# Mutating a minibinder against a NIPSNAP protein

The target is a NIPSNAP domain-containing protein from Mesorhizobium.

Target sequence: MIYELRHYVPIEGMKDKMRERFARDSLPLFRKTGIKLMDFWETPDTGEIWYVVEWPSEEAVKKGWEDFVQTPEWKEIAARTEQDGPLSTSRGIVLKRPDFVKSEWPMPLHVPDHQ

Starting binder: SERQRRFDAAFRRARQDPEIQRTLNRLRFAVRAEAGSGNEEKYEQLLRNLKRFARANGLEELDELFEGNFH

This is the structural model for those sequences.
Amino acid sequence: MIYELRHYVPIEGMKDKMRERFARDSLPLFRKTGIKLMDFWETPDTGEIWYVVEWPSEEAVKKGWEDFVQTPEWKEIAARTEQDGPLSTSRGIVLKRPDFVKSEWPMPLHVPDHQ
Amino acid sequence: SERQRRFDAAFRRARQDPEIQRTLNRLRFAVRAEAGSGNEEKYEQLLRNLKRFARANGLEELDELFEGNFH
């Protein structure tokens, strides 16, 4: 299994919009589209968002996000929420469990159907 | 971070001119519409156009965001 650690830094003035979009739009759509969200955090004070996604392979990371951003649902969300520019800057780091660490993530994070 | 402060400053400059902000946003969404569509030639052309517009307006700090930051 491959893991991706994602980091989102809100653009000045966009922190609340970024948090709201994750809660109301992104996380439910991750569940609907089958993106396996393993855990999700925010940095105290700064409001940066961190989360981990499980992917079947490194090749699946690019394809999986391409499929996600091409969904009609995400296109509508992005168009509605980014009329005044992007909400955040973001990047992902691909990670694997090294062979000297024997534990795995037990199960994906539970995301309620409507937030 | 210094990198994020440069991005924030560039977006602040863009917001001071509504025509720049509107055009930048339109070009950004044109690129996003083709990201992962399978039409790599069109994607690359749109990306070059966006980067050219940004650089002509002193916003080249944003170039690295235009190839990603879609989700």

Nothing here is measured: all structures and effects on binding are computed predictions.

## 1. F11Y+N25Q

In the starting binder, F11 rests against target I11 and P86, while N25 hydrogen-bonds to the target backbone at E82 and Q83. Is F11->Y + N25->Q a gain, a loss or neutral for binding?

Result: A large predicted loss, so the starting design stays. The variant cannot be placed reliably on the target, leaving no contacts to explain the drop.

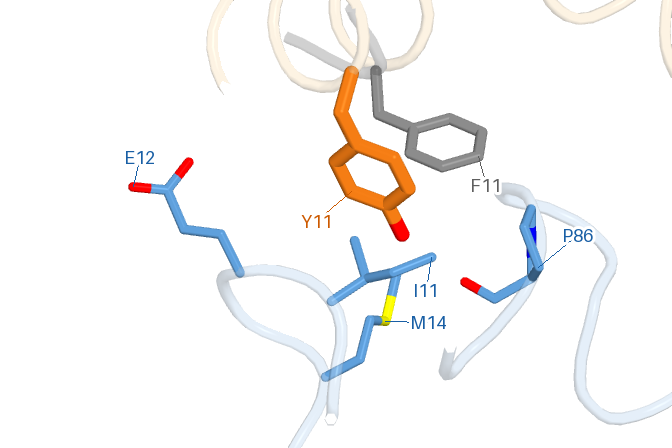
F11->Y, overlaid on the earlier pose near target I11, E12, M14 and P86, with the old side chain gray, the new one orange and target residues blue. Each close-up shows one of several predicted models, with close polar atoms joined by dashes; only those that persist from model to model count as bonds in the text.

## 2. A35F

Binder A35 sits in a loop, its backbone hydrogen-bonded to target Q70. Is the effect of A35->F on affinity positive, negative or null?

Result: Positive, by prediction, making this the best design so far. F35 keeps the hydrogen bond and adds packing against target E66 and V69. The ring probably covers surface that a methyl group cannot reach.

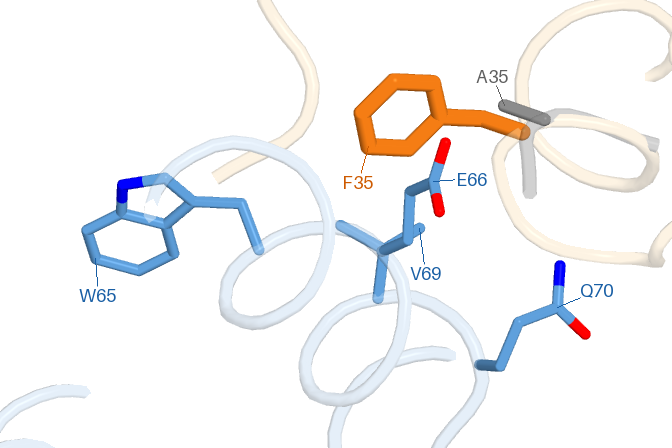
A35->F beside target W65, E66, V69 and Q70.

## 3. R28E+E64A+L65M

Binder R28, in helix 2, forms a salt bridge with target E82 and touches P86. In helix 4, binder E64 meets target T89 and pairs with R91, while binder L65 touches target P86. Should we prioritize making R28->E + E64->A + L65->M?

Result: No, predicted binding falls sharply. M65 reaches target P86 and T89, but both salt bridges vanish. Losing them and placing an acid near target E82 plausibly outweighs any added packing.

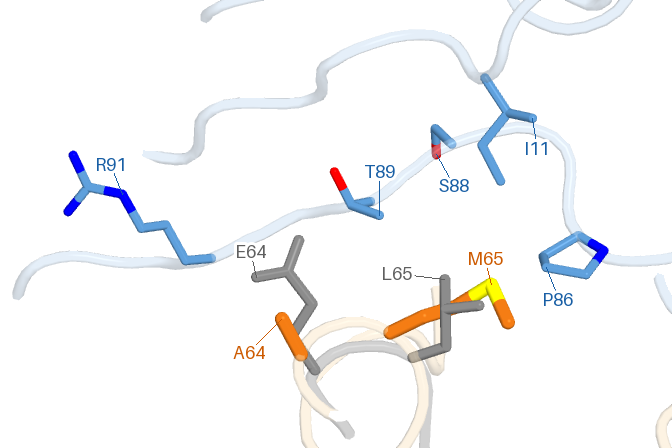
L65->M + E64->A beside target I11, P86, S88, T89 and R91.

## 4. S37A+L65F+G68H

Binder L65 lies against target P86. In the binder's loops, S37 only grazes target Q70, and G68 grazes target R6 and S90. We need something at least as good as the best design so far. Does S37->A + L65->F + G68->H clear that bar?

Result: No, it is predicted to fall far short. No dependable bound arrangement emerges, so the cause remains open.

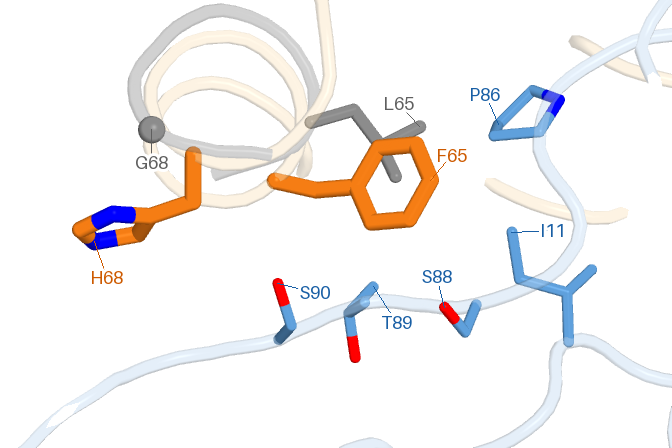
L65->F + G68->H, overlaid on the earlier pose near target I11, P86, S88, T89 and S90.

## 5. E2R+N49D+H71P

The binder's last residue, H71, nestles among target R6, W65, F68 and V69, its backbone bonded to target Y8. Binder E2 and N49 make no lasting target contact. Does E2->R + N49->D + H71->P favor binding or disfavor it?

Result: It disfavors binding, according to the model. P71 touches target W65, F68 and W74 but gives up R6, V69 and the Y8 bond, and binder F70 loses its backbone bond to target W74. Proline, compact and lacking a backbone NH, probably suits this site poorly.

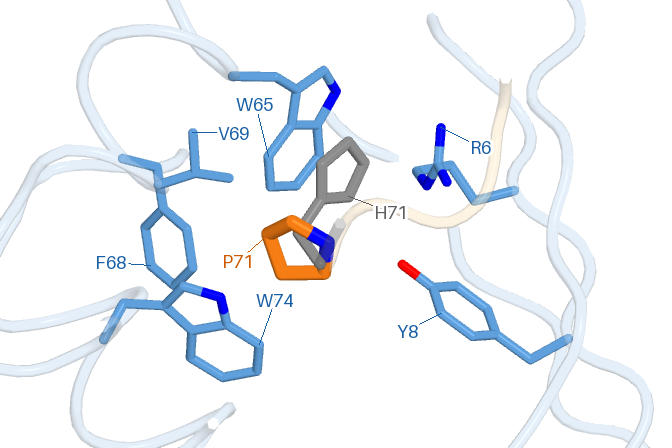
H71->P among target R6, Y8, W65, F68, V69 and W74.

## 6. L50A+L65F+H71F

Binder L50, in helix 3, has no steady target partner. L65 touches target P86, and H71 occupies the target's largely aromatic pocket around W65 and F68. Would you label L50->A + L65->F + H71->F a gain, a loss or neutral?

Result: A gain in predicted binding, and all three mutations are carried forward with F35. Binder F65 spreads over target I11, P86 and T89. Binder F71 keeps histidine's contacts and adds target W74. Both rings plausibly improve nonpolar packing, though no mutation can be credited alone. Evidently L65->F can be tolerated, which casts suspicion on its companions in design 4.

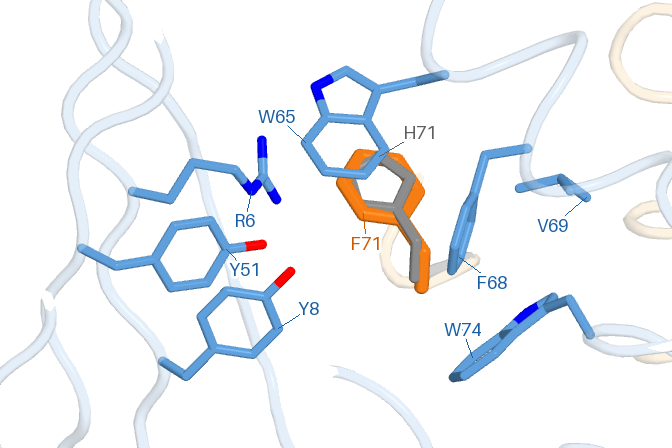
H71->F among target R6, Y8, Y51, W65, F68, V69 and W74.

## 7. F7D+A33D+F70L

Binder F7, in helix 1, leans on target T89, and the backbone of binder A33 bonds to target Q70. Binder F70 touches target V69 and makes a backbone bond to W74. Is the effect of F7->D + A33->D + F70->L on affinity positive, negative or null?

Result: Strongly negative in the prediction. Both backbone bonds survive and D7 still meets target T89, but L70 loses target V69. Removing two aromatic rings may leave less nonpolar surface buried.

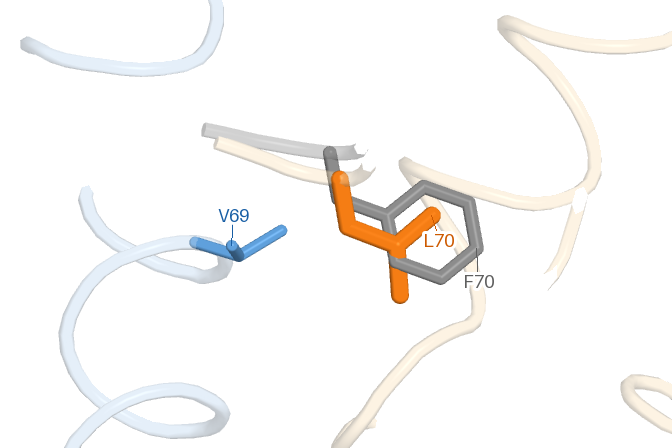
F70->L beside target V69.

## 8. A33D+Q45E

Binder A33, near the end of helix 2, holds target Q70 through its backbone alone. Binder Q45, in helix 3, makes no regular target contact. Does A33->D + Q45->E deserve priority?

Result: Yes, predicted binding rises, and this becomes the best design so far. D33 keeps the backbone bond and now lies against target K75. Their opposite charges may help, though no salt bridge is seen and E45 could also contribute. The loss in design 7 therefore probably comes from F7->D, F70->L or both.

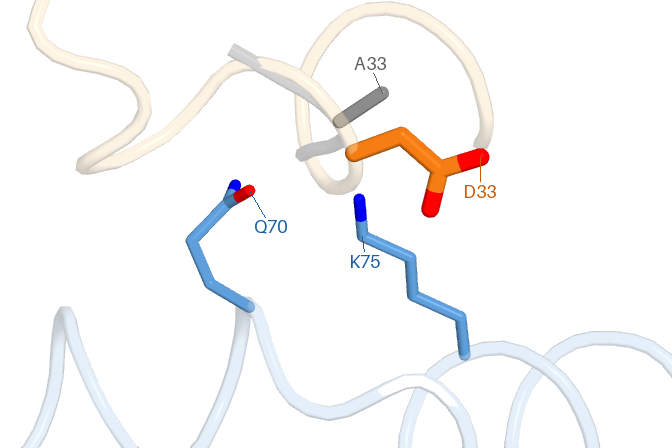
A33->D beside target Q70 and K75.

## 9. R15W+E34K+F35I

Binder R15 only brushes target E12 and D84, and binder E34 brushes target Q70. Binder F35 covers target E66 and V69. Does R15->W + E34->K + F35->I at least match the best design so far?

Result: No, its computed binding is much weaker. I35 keeps the same partners and W15 gains target D84 and G85, but binder Q4 and D8 lose their bonds to the target backbone. The bulky tryptophan may displace helix 1, though its effect is not isolated.

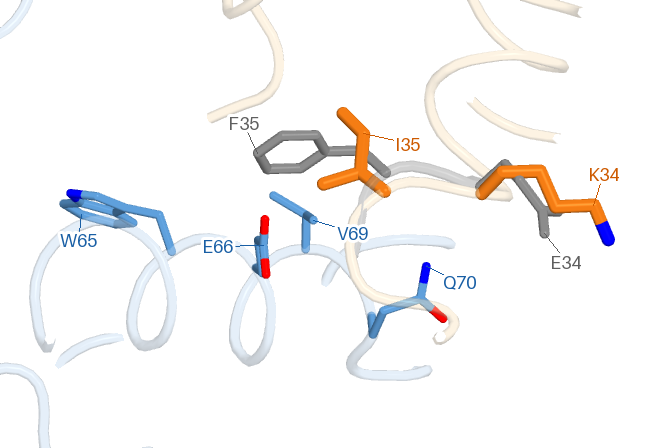
F35->I + E34->K beside target W65, E66, V69 and Q70.

## 10. Q4L+S37L+F71I

Binder Q4 touches target V9 and T89 and hydrogen-bonds to T89 and the P10 backbone. Binder S37 skims target Q70, while F71 fills the target's aromatic pocket. Does Q4->L + S37->L + F71->I favor binding or disfavor it?

Result: It heavily disfavors predicted binding. L37 settles against target Q70, but L4, whose side chain cannot hydrogen-bond, retains only target V9. I71 picks up target F30 while losing R6, V69 and W74, suggesting that a branched chain substitutes poorly for the flat ring.

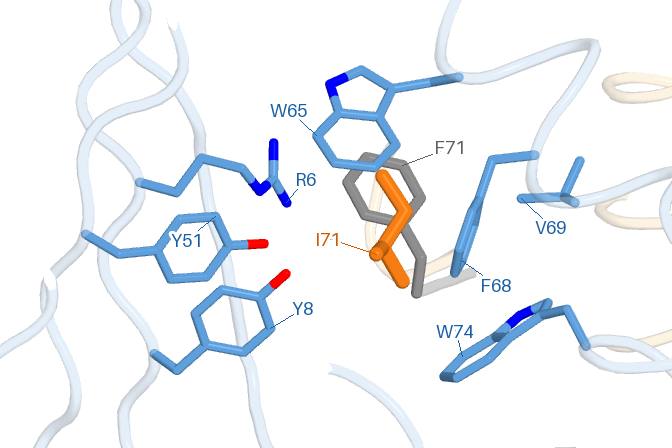
F71->I among target R6, Y8, Y51, W65, F68, V69 and W74.

## 11. Q4H+F35Y

Binder Q4 bonds to target P10 and T89, and binder F35 lies over target E66 and V69. Is Q4->H + F35->Y a gain, a loss or neutral?

Result: Neutral, with about the same predicted binding, so neither mutation is adopted. H4 preserves both hydrogen bonds and touches target V9 and I11, while Y35 reproduces phenylalanine's contacts. Each replacement seems to retain the chemistry its site uses.

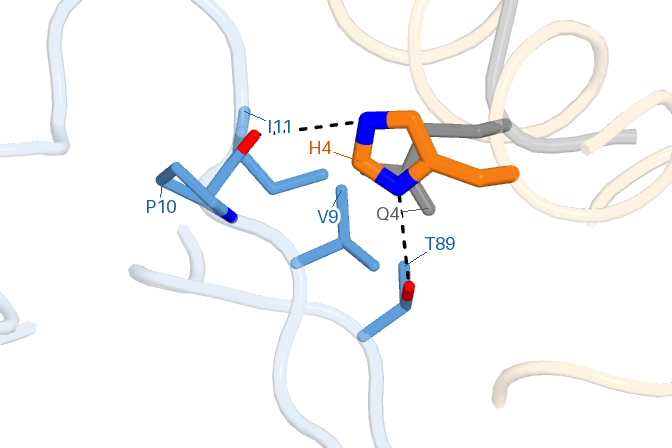
Q4->H beside target V9, P10, I11 and T89.

## 12. N25Y

From helix 2, binder N25 hydrogen-bonds to the backbone of target loop residues E82 and Q83. Is the effect of N25->Y on affinity positive, negative or null?

Result: Negative, by a wide predicted margin. Y25 trades those bonds for packing against target G85 and P86, and helix 1 loses bonds to target P10 and E12. The ring probably cannot fit where the small amide does, and so shifts the binder.

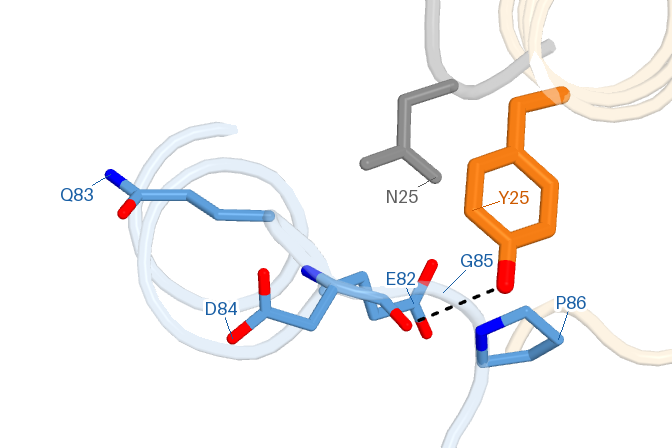
N25->Y beside target E82, Q83, D84, G85 and P86.

## 13. Q4L+S37T+F71M

Binder Q4 bonds to target P10 and T89, S37 scarcely reaches target Q70, and F71 contacts target R6, W65, F68, V69 and W74. Should Q4->L + S37->T + F71->M move up our list of binders to make?

Result: No, move it down, as binding is expected to fall. M71 keeps the pocket contacts except target R6, T37 remains marginal, and L4 again forfeits its hydrogen bonds. Flexible methionine may fit better than isoleucine, but position 37 also differs from design 10.

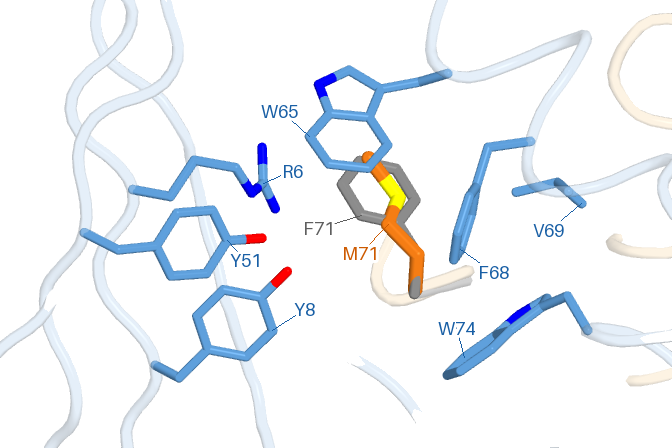
F71->M among target R6, Y8, Y51, W65, F68, V69 and W74.

## 14. F11Y+R28W+F70T

Binder F11 spans target I11 and P86, R28 pairs with target E82, and F70 engages target V69 and W74. Is F11->Y + R28->W + F70->T at least as good as the best design so far?

Result: No, modelled binding falls far below it. Y11 loses target P86, and T70 hardly reaches either former partner. W28 lies against target E82, G85 and P86 but cannot form a salt bridge. Any of these changes could contribute.

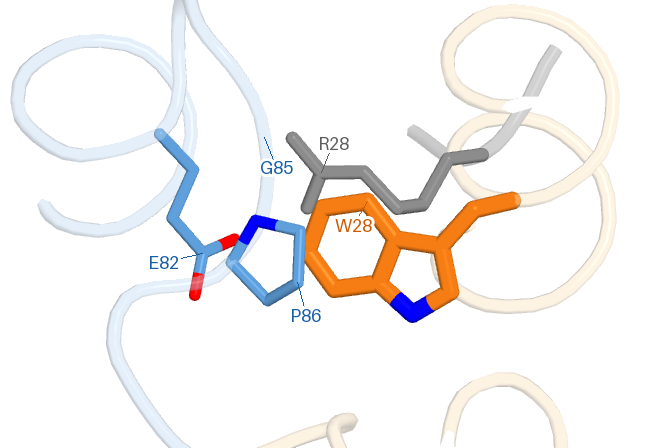
R28->W beside target E82, G85 and P86.

## 15. N25H

The amide of binder N25 holds the target backbone at E82 and Q83. Histidine can also donate and accept hydrogen bonds. Does N25->H favor binding or disfavor it?

Result: It is predicted to disfavor binding, though less severely than tyrosine. H25 makes only glancing contact with those two residues. Polarity alone seems insufficient, and the bonds probably depend on asparagine's length and geometry.

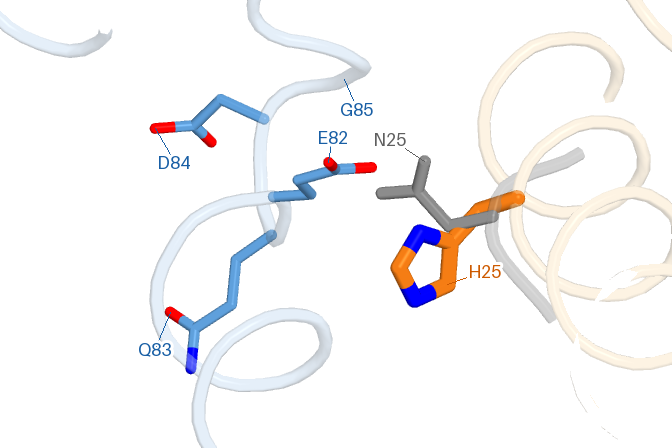
N25->H beside target E82, Q83, D84 and G85.

## 16. G36K

Binder G36 follows F35 in the loop and only lightly touches target E66 and Q70. Would you call G36->K a gain, a loss or neutral?

Result: A large loss in predicted binding, with no trustworthy placement on the target and hence no contacts to interpret. The loop may need a backbone conformation that glycine adopts easily, or may lack room for a long side chain.

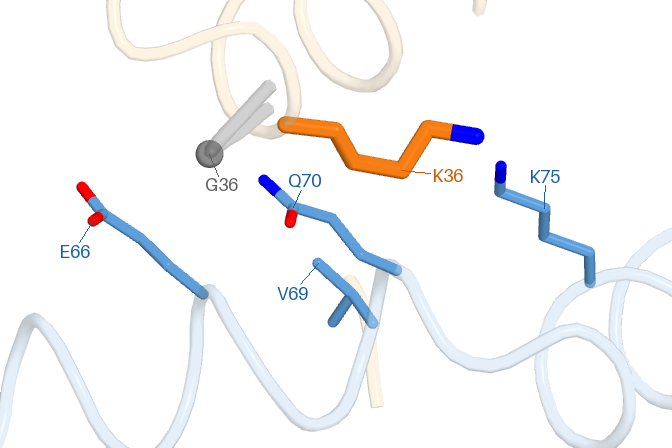
G36->K near target E66, V69, Q70 and K75.

## 17. N25L+R28Y+S37Q

Binder N25 and R28 grip the target's E82 loop through hydrogen bonds and a salt bridge, while binder S37 grazes target Q70. Is the effect of N25->L + R28->Y + S37->Q on affinity positive, negative or null?

Result: Negative, the model predicts. L25 rests on target D84 without the backbone bonds, Y28 hydrogen-bonds to target E82 and touches P86, and Q37 stays peripheral. These contacts apparently fail to replace the original polar ones, and binder Q4 loses its hydrogen bonds too.

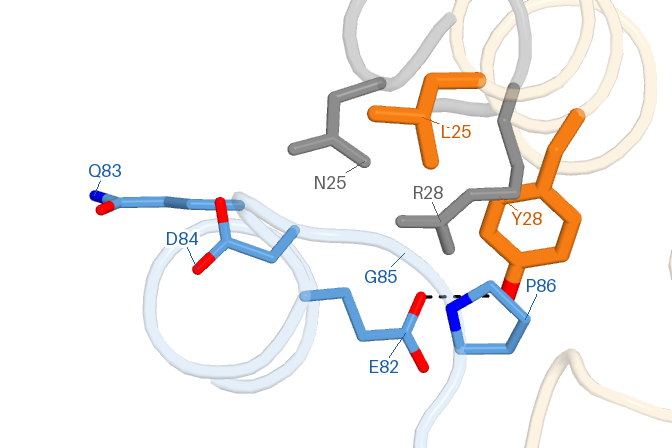
R28->Y + N25->L beside target E82, Q83, D84, G85 and P86.

## What the target wants

The best overall is design 8, which carries A33->D + A35->F + Q45->E + L50->A + L65->F + H71->F. It is predicted to bind far better than the start, with a confidently modelled interface.

Final binder: SERQRRFDAAFRRARQDPEIQRTLNRLRFAVRDEFGSGNEEKYEELLRNAKRFARANGLEELDEFFEGNFF

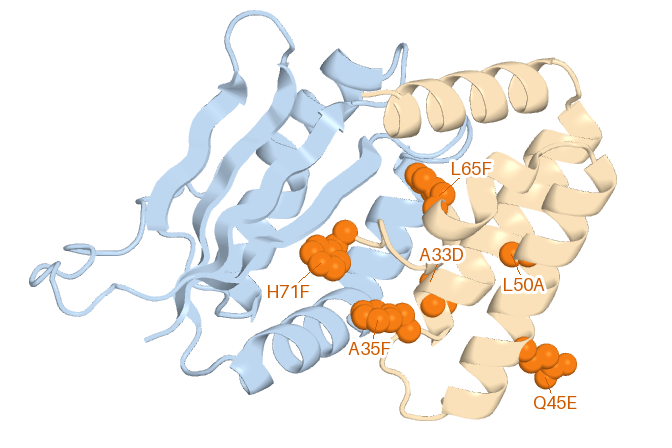
The whole final complex, with the target pale blue, the binder pale orange and side chains that differ from the start as orange spheres.

The predictions favor aromatic rings on the target's nonpolar patches. The clearest case is binder position 35, over target E66 and V69, where phenylalanine helps by itself and tyrosine appears acceptable. Combined mutations also support F71 in the pocket lined by target R6, W65, F68, V69 and W74, and F65 over target P86 and T89. They likewise argue for keeping binder F7, F11 and F70.

Elsewhere the predictions favor well-placed polar groups: N25 for the target backbone at E82 and Q83, R28 for the charge of target E82, and glutamine or histidine at position 4 for target P10 and T89. Aspartate at binder position 33 appears to suit target K75. Binder R12 and R32 form salt bridges with target E12 and E82, respectively, but their importance is untested.

The changes to avoid, by these predictions, are replacing binder N25, putting lysine in place of G36 and, less certainly because other mutations accompany them, removing the positive charge at 28, the hydrogen bonding at 4 or the ring at 71.